Substitutions in an antibody Fv designed against a YhbY family RNA-binding protein

The target was a YhbY family RNA-binding protein from Erysipelotrichia, possibly a single domain of it: MLSNKDRQELFALSNKLKIRYIIGKDNLSAKVFEMLDKALTANELIKVSINKHAEGEVEFFAKSISEKLGCFLIKIVGRTIVLYRQSPKRKVK

The starting Fv, with heavy (HC) and light (LC) chains each numbered sequentially: VH: QVQLVQSGAEVKETGESLNISCKVSGNNSTEHPISWVRQMPGNGLEWMGRIGFDFGVTNYRPSFQGHVTISADKSTSTAYLQWRSLKASDTAMYYCAREGVDEGKIPNLLLGFDIWGQGTMVTVSS VL: EIVMTQSPLTLPVTPGAPASISCRSSQSLLLSNGNSYLDWYLQKPGQSPQLLIYLASNRLSGVPDRFSGSGSGTDFTLKISRVEAEDVGVYYCMQSLEGYDFGQGTRLEIK

The two are predicted to dock like this:
């Protein structure tokens, strides 16, 4: 369960992230889900950008990814999605 | 609470157009994608494609791309499966089904097809 | 497309006996989150399909506890601890990782 305060803190932390994952014409393939799932396990907090070649609105991708992978949608900024999932394999920051 | 009610059985001839419907009722009825599933006589289940109500984004099984059109009308909470020109091989039972969400999980997690329509039998004679 | 292969295709069972249905996928359905994206459905004679098990092992609310799912990755099993007359029908596995692909079905019969 994430409070609004937790979400605000995670969004602030997301502004320091240097790596951004990109979804393009492959849309939400098994490879994309595997990539994002591994990224969440390794990093807990990630940014995902939806480029022009992807079919659909950013909100569609955000909902689809969060519900498929069981992660929290923290924020949508333009065409960038901030996602969070606690990982037992990641050292606490 | 959520129900999927499909349009009635159809008897058609080769070359005719057809539009069958799936109306979703209940709370938050348009928050879940609707899929169409074909079952040819004596055969198993075959996913055809799906559509979301919010943005009209469709995903087709490649073998059905260009052969049927899946559409939706959010204002009536209704999904549609359409043929421009029916073939005898289109004779089948057609189901609509929604993807559920396990709201007991945090964050929410997709279920499979937890609610199905009653089916629409389409018979196409040559 | 992910090929889903079920065995057996026809399963005659004495009432009260256990039943086991196997499903194999042509590629892994497991993600690092620990979920395998595999569902089980039952289609009773003359009825629409109904969901029994999702994510390999989770029983949908209202499904009797004699049904259980197990397996991970590419190999999955549906078990019925004691078959009842109402369990007659065709059982399908389905992958939900990328699009949806059903197995060919297993017809369970009372002998």
């Amino acid at each position: 369960m994430l409070s609004n305060k937790d979400r605000q803190e995670l969004f602030a932390l997301s502004n320091k992230l240097k790596i951004r994952y990109i979804i393009g014409k492959d849309n939400l393939s098994a490879k994309v889900f595997e990539m994002l799932d591994k990224a969440l396990t390794a990093n807990e907090l990630i940014k995902v950008s939806i480029n022009k070649h992807a079919e659909g609105e950013v909100e569609f991708f955000a909902k689809s990814i969060s519900e498929k992978l069981g992660c929290f949608l923290i924020k949508i900024v333009g065409r960038t999605i901030v996602l969070y999932r606690q990982s037992p394999k990641r050292k606490v920051k | 609470q959520v129900q999927l009610v499909q349009s009635g059985a159809e008897v058609k001839e080769t070359g005719e157009s057809l539009n069958i419907s799936c109306k979703v009722s209940g709370n938050n009825s348009t928050e879940h994608p609707i899929s169409w599933v074909r079952q040819m006589p004596g055969n198993g289940l075959e996913w055809m494609g799906r559509i979301g109500f919010d943005f009209g984004v469709t995903n087709y099984r490649p073998s059905f791309q260009g052969h049927v059109t899946i559409s939706a009308d959010k204002s009536t909470s209704t999904a549609y499966l359409q043929w421009r020109s029916l073939k005898a091989s289109d004779t089948a039972m057609y189901y609509c089904a929604r993807e559920g969400v396990d709201e007991g999980k945090i964050p929410n997690l997709l279920l499979g097809f937890d609610i199905w329509g009653q089916g629409t039998m389409v018979t196409v004679s040559s | 497309e992910i090929v889903m292969t079920q065995s057996p295709l026809t399963l005659p069972v004495t009432p009260g006996a256990p039943a086991s249905i196997s499903c194999r996928s042509s590629q892994s359905l497991l993600l690092s989150n620990g979920n395998s994206y595999l569902d089980w459905y039952l289609q009773k004679p003359g009825q629409s399909p109904q969901l029994l098990i999702y994510l390999a092992s989770n029983r949908l609310s209202g499904v009797p506890d004699r049904f259980s799912g197990s397996g991970s990755g590419t190999d999955f099993t549906l078990k019925i601890s004691r078959v009842e007359a109402e369990d007659v029908g065709v059982y399908y596995c389905m992958q939900s990782l990328e699009g949806y692909d059903f197995g060919q079905g297993t017809r369970l019969e009372i002998k």

All structures and effects on binding were computed, not measured, and each outcome reflects how a predicted interface was scored.

The first variant combined HC p.Phe55Arg in CDR-H2 with LC p.Tyr37Leu in CDR-L1. Its predicted effect was strongly negative relative to the incumbent, the best design so far. HC Phe55 had rested against target Glu57, while LC Tyr37 had lain against target Lys68 and hydrogen-bonded to its backbone. Arginine might have paired with the glutamate, but leucine could not supply the tyrosine's hydrogen bond. No reliable binding pose emerged, and the blame could not be divided.

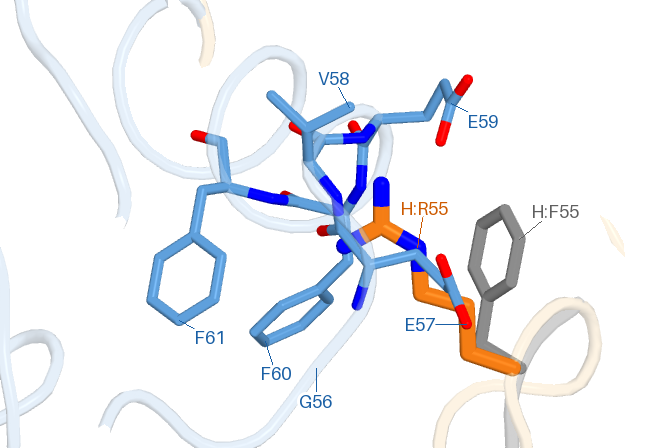
HC p.Phe55Arg near target Glu57 and Phe60, overlaid on the earlier pose, with the old side chain gray, the new one orange and target residues blue. Throughout, dashed lines are the polar contacts of just the one model drawn; the description keeps to bonds found in a majority of the models.

Variant 2 paired HC p.Val57Tyr in CDR-H2 with LC p.Leu31Asn in CDR-L1 and was far inferior by the score. HC Val57 had made a hydrophobic contact with target Phe60, and LC Leu31 had lain along helical target residues Glu34 and Asp37. Tyrosine may have been too bulky, or asparagine too polar, but the complex was too uncertain to tell.

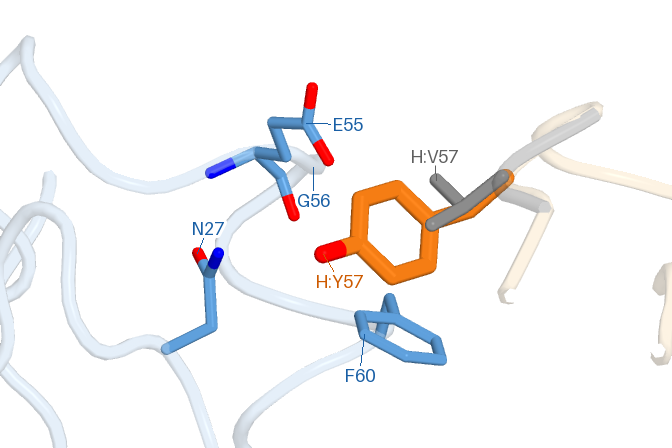
HC p.Val57Tyr near target Gly56 and Phe60, overlaid on the earlier pose.

Variant 3 carried HC p.Phe55Val and, in CDR-H3, HC p.Pro107Tyr. The predicted effect was roughly neutral. HC Val55 met target Phe60 in place of Glu57. HC Tyr107 kept the proline's contacts with target Gly70, Cys71 and Phe72 and also reached Arg85. Elsewhere, HC Val101 gained contact with target Glu67, while LC Glu98 lost its hydrogen bond to the backbone of target Ala30. Gains and losses may have canceled, and the starting design remained the incumbent.

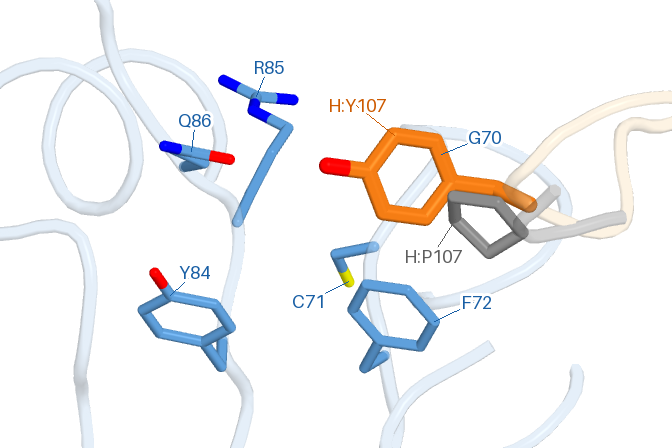
HC p.Pro107Tyr beside target Gly70, Cys71, Phe72 and Arg85.

In variant 4, HC p.Phe55Trp accompanied LC p.Tyr37Val. The pair was predicted to impair binding severely, and no dependable pose was found. Tryptophan enlarged the ring that had touched target Glu57, while valine removed the hydroxyl and most of the surface presented to target Lys68. The resemblance to variant 1 suggested a need for LC Tyr37, although both variants also altered HC position 55.

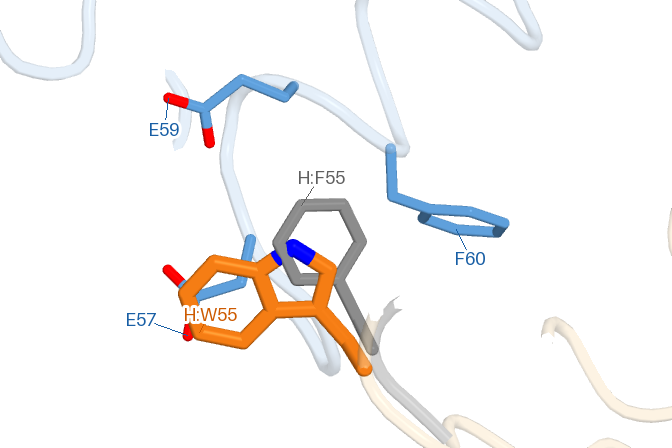
HC p.Phe55Trp near target Glu57, Glu59 and Phe60, overlaid on the earlier pose.

Variant 5 changed CDR-L3 with LC p.Leu97Val and LC p.Glu98Asn, and its predicted effect was sharply negative. Both original residues had touched target Ala30, and LC Glu98 had also contacted target Ser29 and hydrogen-bonded to the Ala30 backbone. Shortening both side chains and removing a charge may have weakened this patch, though the resulting pose was too doubtful to interpret.

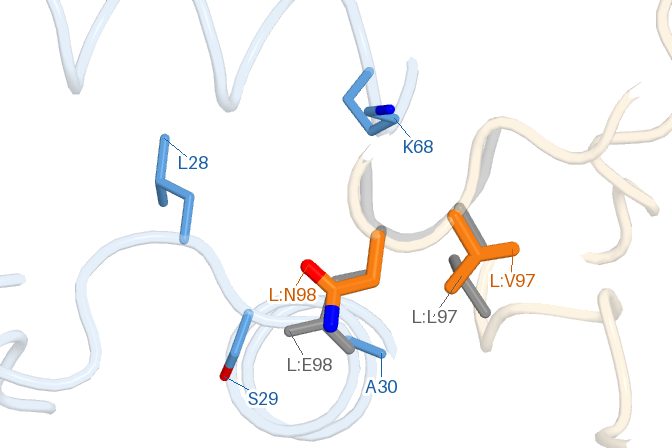
LC p.Leu97Val and LC p.Glu98Asn near target Ser29, Ala30 and Lys68, overlaid on the earlier pose.

Variant 6 introduced LC p.Ser32Val and LC p.Asn33Ile into CDR-L1. By the score it was greatly inferior. Both original residues had hydrogen-bonded to target Asp37 through their backbones, and the LC Ser32 hydroxyl had bonded to target Asp37 and Thr41. Branched hydrocarbon side chains cannot form hydrogen bonds and may have crowded the remaining backbone ones, a plausible reason that the Fv could not be placed reliably.

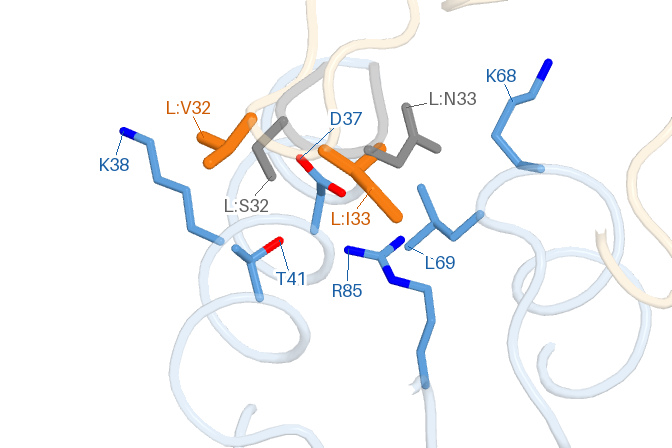
LC p.Ser32Val and LC p.Asn33Ile near target Asp37, Thr41 and Leu69.

Variant 7 joined HC p.Leu110Tyr in CDR-H3 to LC p.Tyr37Val and was predicted to impair binding greatly. HC Leu110 had nestled against target Glu67 and Lys68, with a main-chain hydrogen bond to the Glu67 backbone. Both substitutions therefore disturbed the surroundings of target Lys68, one adding bulk and the other removing it. No credible complex resulted.

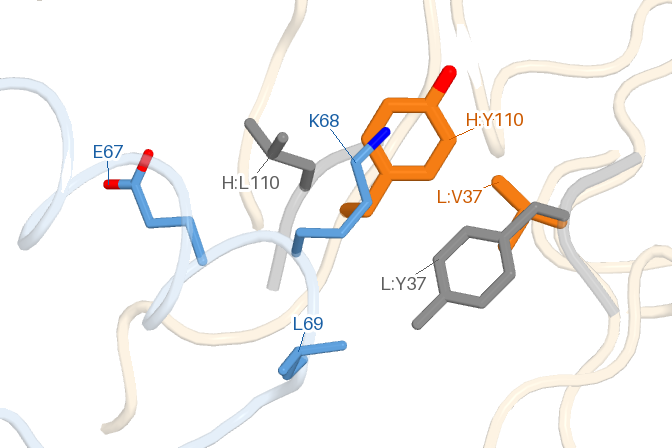
HC p.Leu110Tyr and LC p.Tyr37Val around target Glu67, Lys68 and Leu69, overlaid on the earlier pose.

Variant 8 combined HC p.Val57Ile with LC p.Leu97Asp, for a strongly negative predicted effect and an uncertain pose. Isoleucine was a modest enlargement opposite target Phe60. Aspartate was the more drastic change, replacing the hydrophobic contact on target Ala30 with a charge near a helix bearing the acidic target Glu34. That made it the likelier cause, but it was not tested alone.

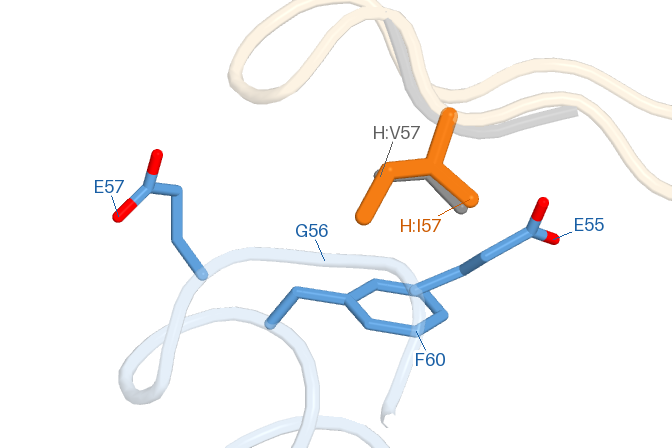
HC p.Val57Ile near target Glu57 and Phe60, overlaid on the earlier pose.

With LC p.Leu97Ser and LC p.Glu98Gln, variant 9 proved far inferior by the score. Glutamine kept the glutamate's length without its charge, and serine gave up most of the surface that had covered target Ala30. The binding mode again went unresolved. As in variant 5, a smaller LC residue 97 and a neutral LC residue 98 came together, so either could have been responsible.

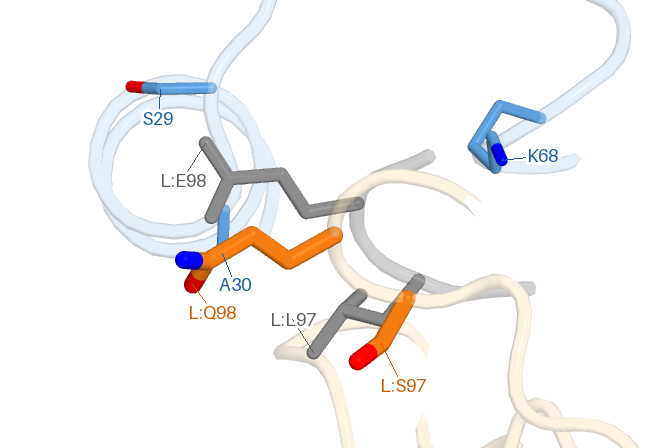
LC p.Leu97Ser and LC p.Glu98Gln near target Ser29, Ala30 and Lys68, overlaid on the earlier pose.

Variant 10 contained HC p.Leu109Phe in CDR-H3 and LC p.Leu31Phe. The predicted effect was heavily negative. HC Leu109 had only grazed the target from Glu67 to Gly70, whereas LC Leu31 already sat against target Glu34 and Asp37. A rigid ring may have fitted poorly at either site, but there was no trustworthy pose to show which.

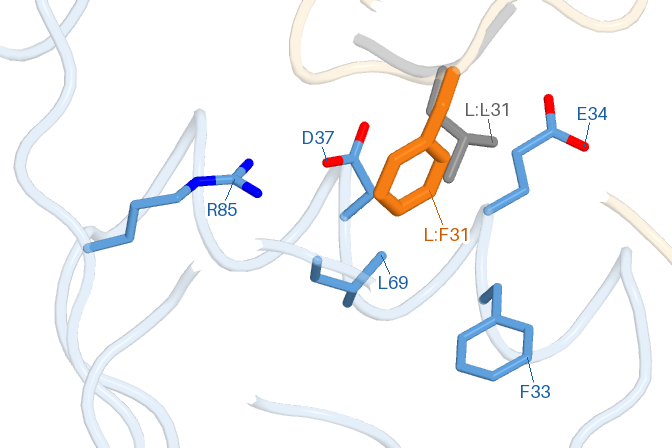
LC p.Leu31Phe near target Phe33, Glu34 and Asp37, overlaid on the earlier pose.

Variant 11 brought together HC p.Phe55Ile and LC p.Leu97Tyr and was predicted to improve binding, becoming the incumbent. HC Ile55 kept contact with target Glu57 and added Gly56. LC Tyr97 left target Ala30 to lie against Glu34 and hydrogen-bond to it, while its backbone bonded to target Lys68. A long side chain tipped with a hydroxyl appeared well suited to that carboxylate, although neither substitution was isolated.

Other contacts shifted as well. HC Val101 met target Glu67, and LC Ser32 settled against target Thr41. LC Asn33 lost its packing with target Asp37, and LC Glu98 lost both its contact with target Ser29 and its hydrogen bond to target Ala30.

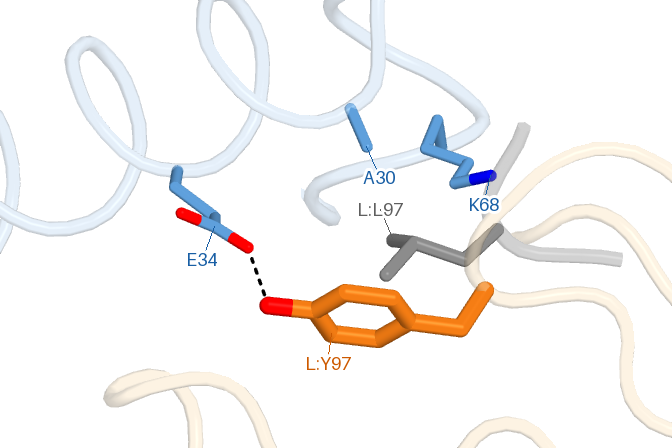
LC p.Leu97Tyr with target Ala30, Glu34 and Lys68.

Variant 12 added HC p.Pro107Met alone, which was predicted to impair binding severely and left no convincing pose. The proline had fitted against target Gly70, Cys71 and Phe72. Size alone was an unlikely explanation, since tyrosine had been accommodated in variant 3, albeit in a different background. The surface may favor a ring over a flexible chain.

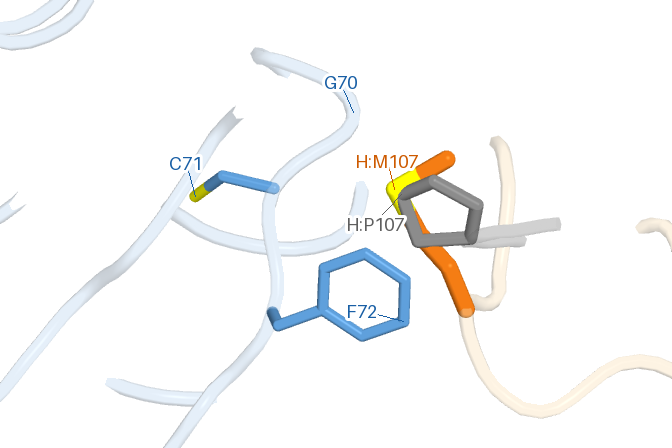
HC p.Pro107Met beside target Gly70, Cys71 and Phe72.

Variant 13 paired HC p.Leu110Gln with LC p.Tyr37Met and scored as greatly inferior to the incumbent. Glutamine put a polar amide where leucine had rested on target Glu67. Methionine lacked both the ring and the hydroxyl that had engaged target Lys68. Either change might have loosened the hold on the end of this helix, and no reliable complex was obtained.

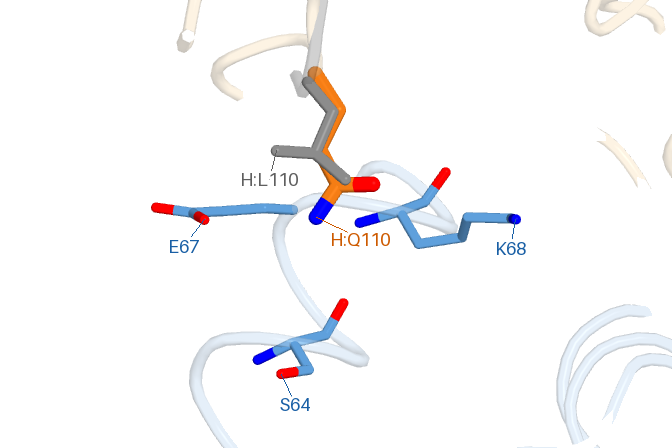
HC p.Leu110Gln near target Ser64, Glu67 and Lys68, overlaid on the earlier pose.

Variant 14 combined the reversion HC p.Ile55Phe with HC p.Ile106Lys in CDR-H3. The predicted effect was positive, and both were carried forward. The restored ring spread across target Glu57, Glu59 and Phe60, while HC Lys106 kept the contact with target Met1 but gave up Phe72. LC Asn33 also reached target Arg85. Broader aromatic coverage may have helped, but the lysine's share was unknown. The result also showed that the earlier predicted gain could be surpassed without HC Ile55.

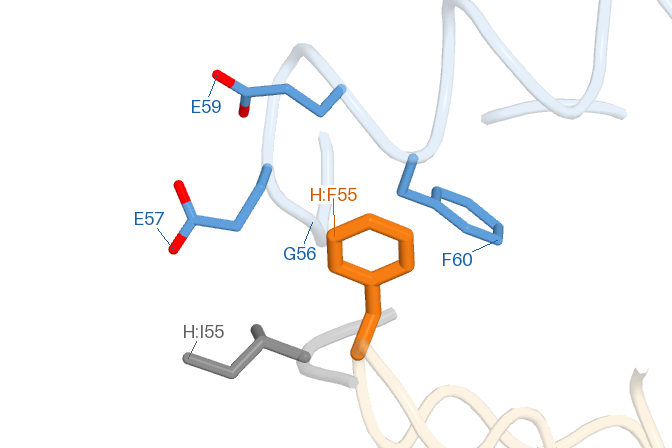
HC p.Ile55Phe with target Gly56, Glu57, Glu59 and Phe60.

Variant 15 changed the same positions with HC p.Phe55Leu and HC p.Lys106Thr, and was far inferior by the score. HC Leu55 touched target Gly56 and Glu57 but no longer Glu59 or Phe60. HC Val57 also lost target Phe60, and LC Asn33 lost target Arg85, although HC Thr106 touched target Phe72 as well as Met1. Uncovering target Phe60 was a plausible cost, but the threonine could also have contributed.

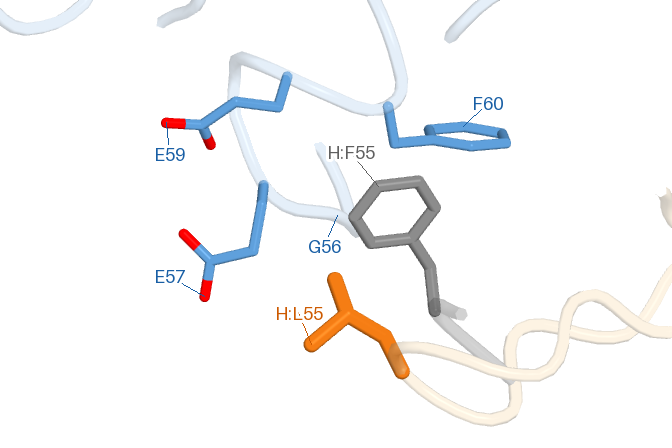
HC p.Phe55Leu with target Gly56, Glu57, Glu59 and Phe60.

Variant 16 made the single substitution LC p.Glu98Asp. It was superior by the score and became the incumbent. The shorter side chain kept its negative charge and still touched target Ala30, while LC Asn33 lost contact with target Arg85. The contacts did not explain the gain.

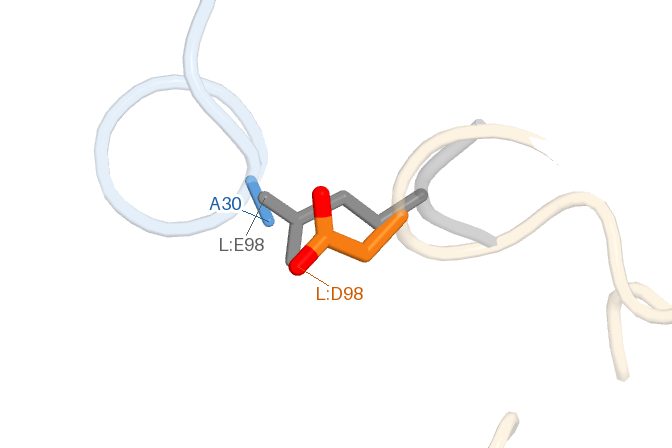
LC p.Glu98Asp beside target Ala30.

Variant 17 introduced HC p.Leu109Ile and HC p.Leu110Ile, which together were predicted to improve binding and were retained. HC Ile109 settled onto target Gly70, where leucine had only brushed the surface. HC Ile110 preserved the main-chain hydrogen bond and packing with target Glu67 and recovered contact with Lys68, which the leucine had by then lost. LC Asn33 regained target Arg85. Moving the branch point closer to the backbone may have improved the fit without changing size or hydrophobicity.

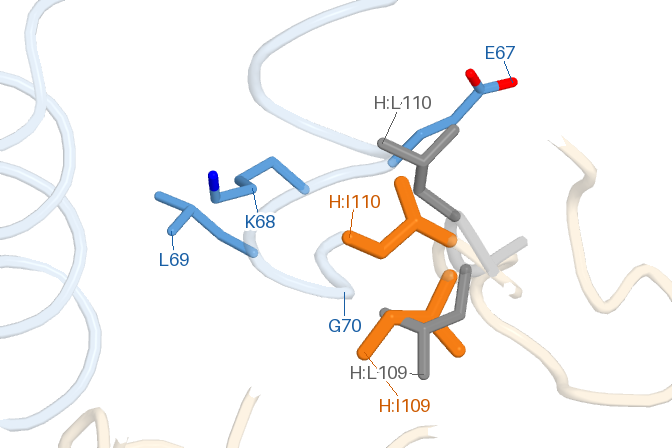
HC p.Leu109Ile and HC p.Leu110Ile against target Glu67, Lys68, Leu69 and Gly70.

Variant 17 was the best design overall, far superior to the start by the score and with a confidently predicted interface. It carried HC p.Ile106Lys, HC p.Leu109Ile, HC p.Leu110Ile, LC p.Leu97Tyr and LC p.Glu98Asp.

Its sequence was: VH: QVQLVQSGAEVKETGESLNISCKVSGNNSTEHPISWVRQMPGNGLEWMGRIGFDFGVTNYRPSFQGHVTISADKSTSTAYLQWRSLKASDTAMYYCAREGVDEGKKPNIILGFDIWGQGTMVTVSS VL: EIVMTQSPLTLPVTPGAPASISCRSSQSLLLSNGNSYLDWYLQKPGQSPQLLIYLASNRLSGVPDRFSGSGSGTDFTLKISRVEAEDVGVYYCMQSYDGYDFGQGTRLEIK

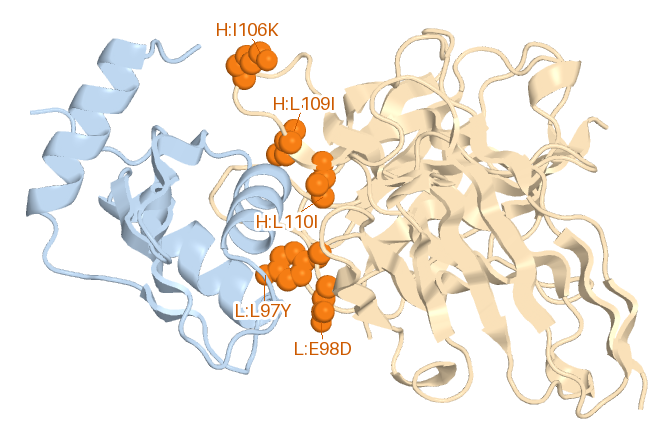
The final complex, with the target pale blue, the binder pale orange and side chains that differ from the start as orange spheres.

The predictions favored a binder that enclosed the helix end at target Glu67 and Lys68 and the turn beyond it. HC Val101, HC Ile109 and HC Ile110 supplied branched hydrophobic packing, and HC Pro107 laid a ring against target Gly70 to Phe72. Target Lys68 was held by LC Tyr37 and the backbones of LC Ser96 and LC Tyr97. On the helix bearing target Ala30 to Thr41, the favored arrangement was LC Leu31 for packing, small polar LC Ser32 and LC Asn33 at target Asp37, hydrogen-bonding LC Tyr97 at target Glu34, and short, acidic LC Asp98 at target Ala30. HC Phe55 and HC Val57 covered target Phe60 with hydrophobic surface, while HC Lys106 touched target Met1.

The clearest single change to avoid was methionine at HC position 107. The predictions also disfavored variants that removed LC Tyr37, made LC positions 32 and 33 hydrophobic, replaced LC Leu31 or HC Val57, shrank LC residue 97, neutralized LC residue 98, or put aromatic or polar side chains at HC positions 109 or 110. Those warnings were less certain, because each came from paired substitutions.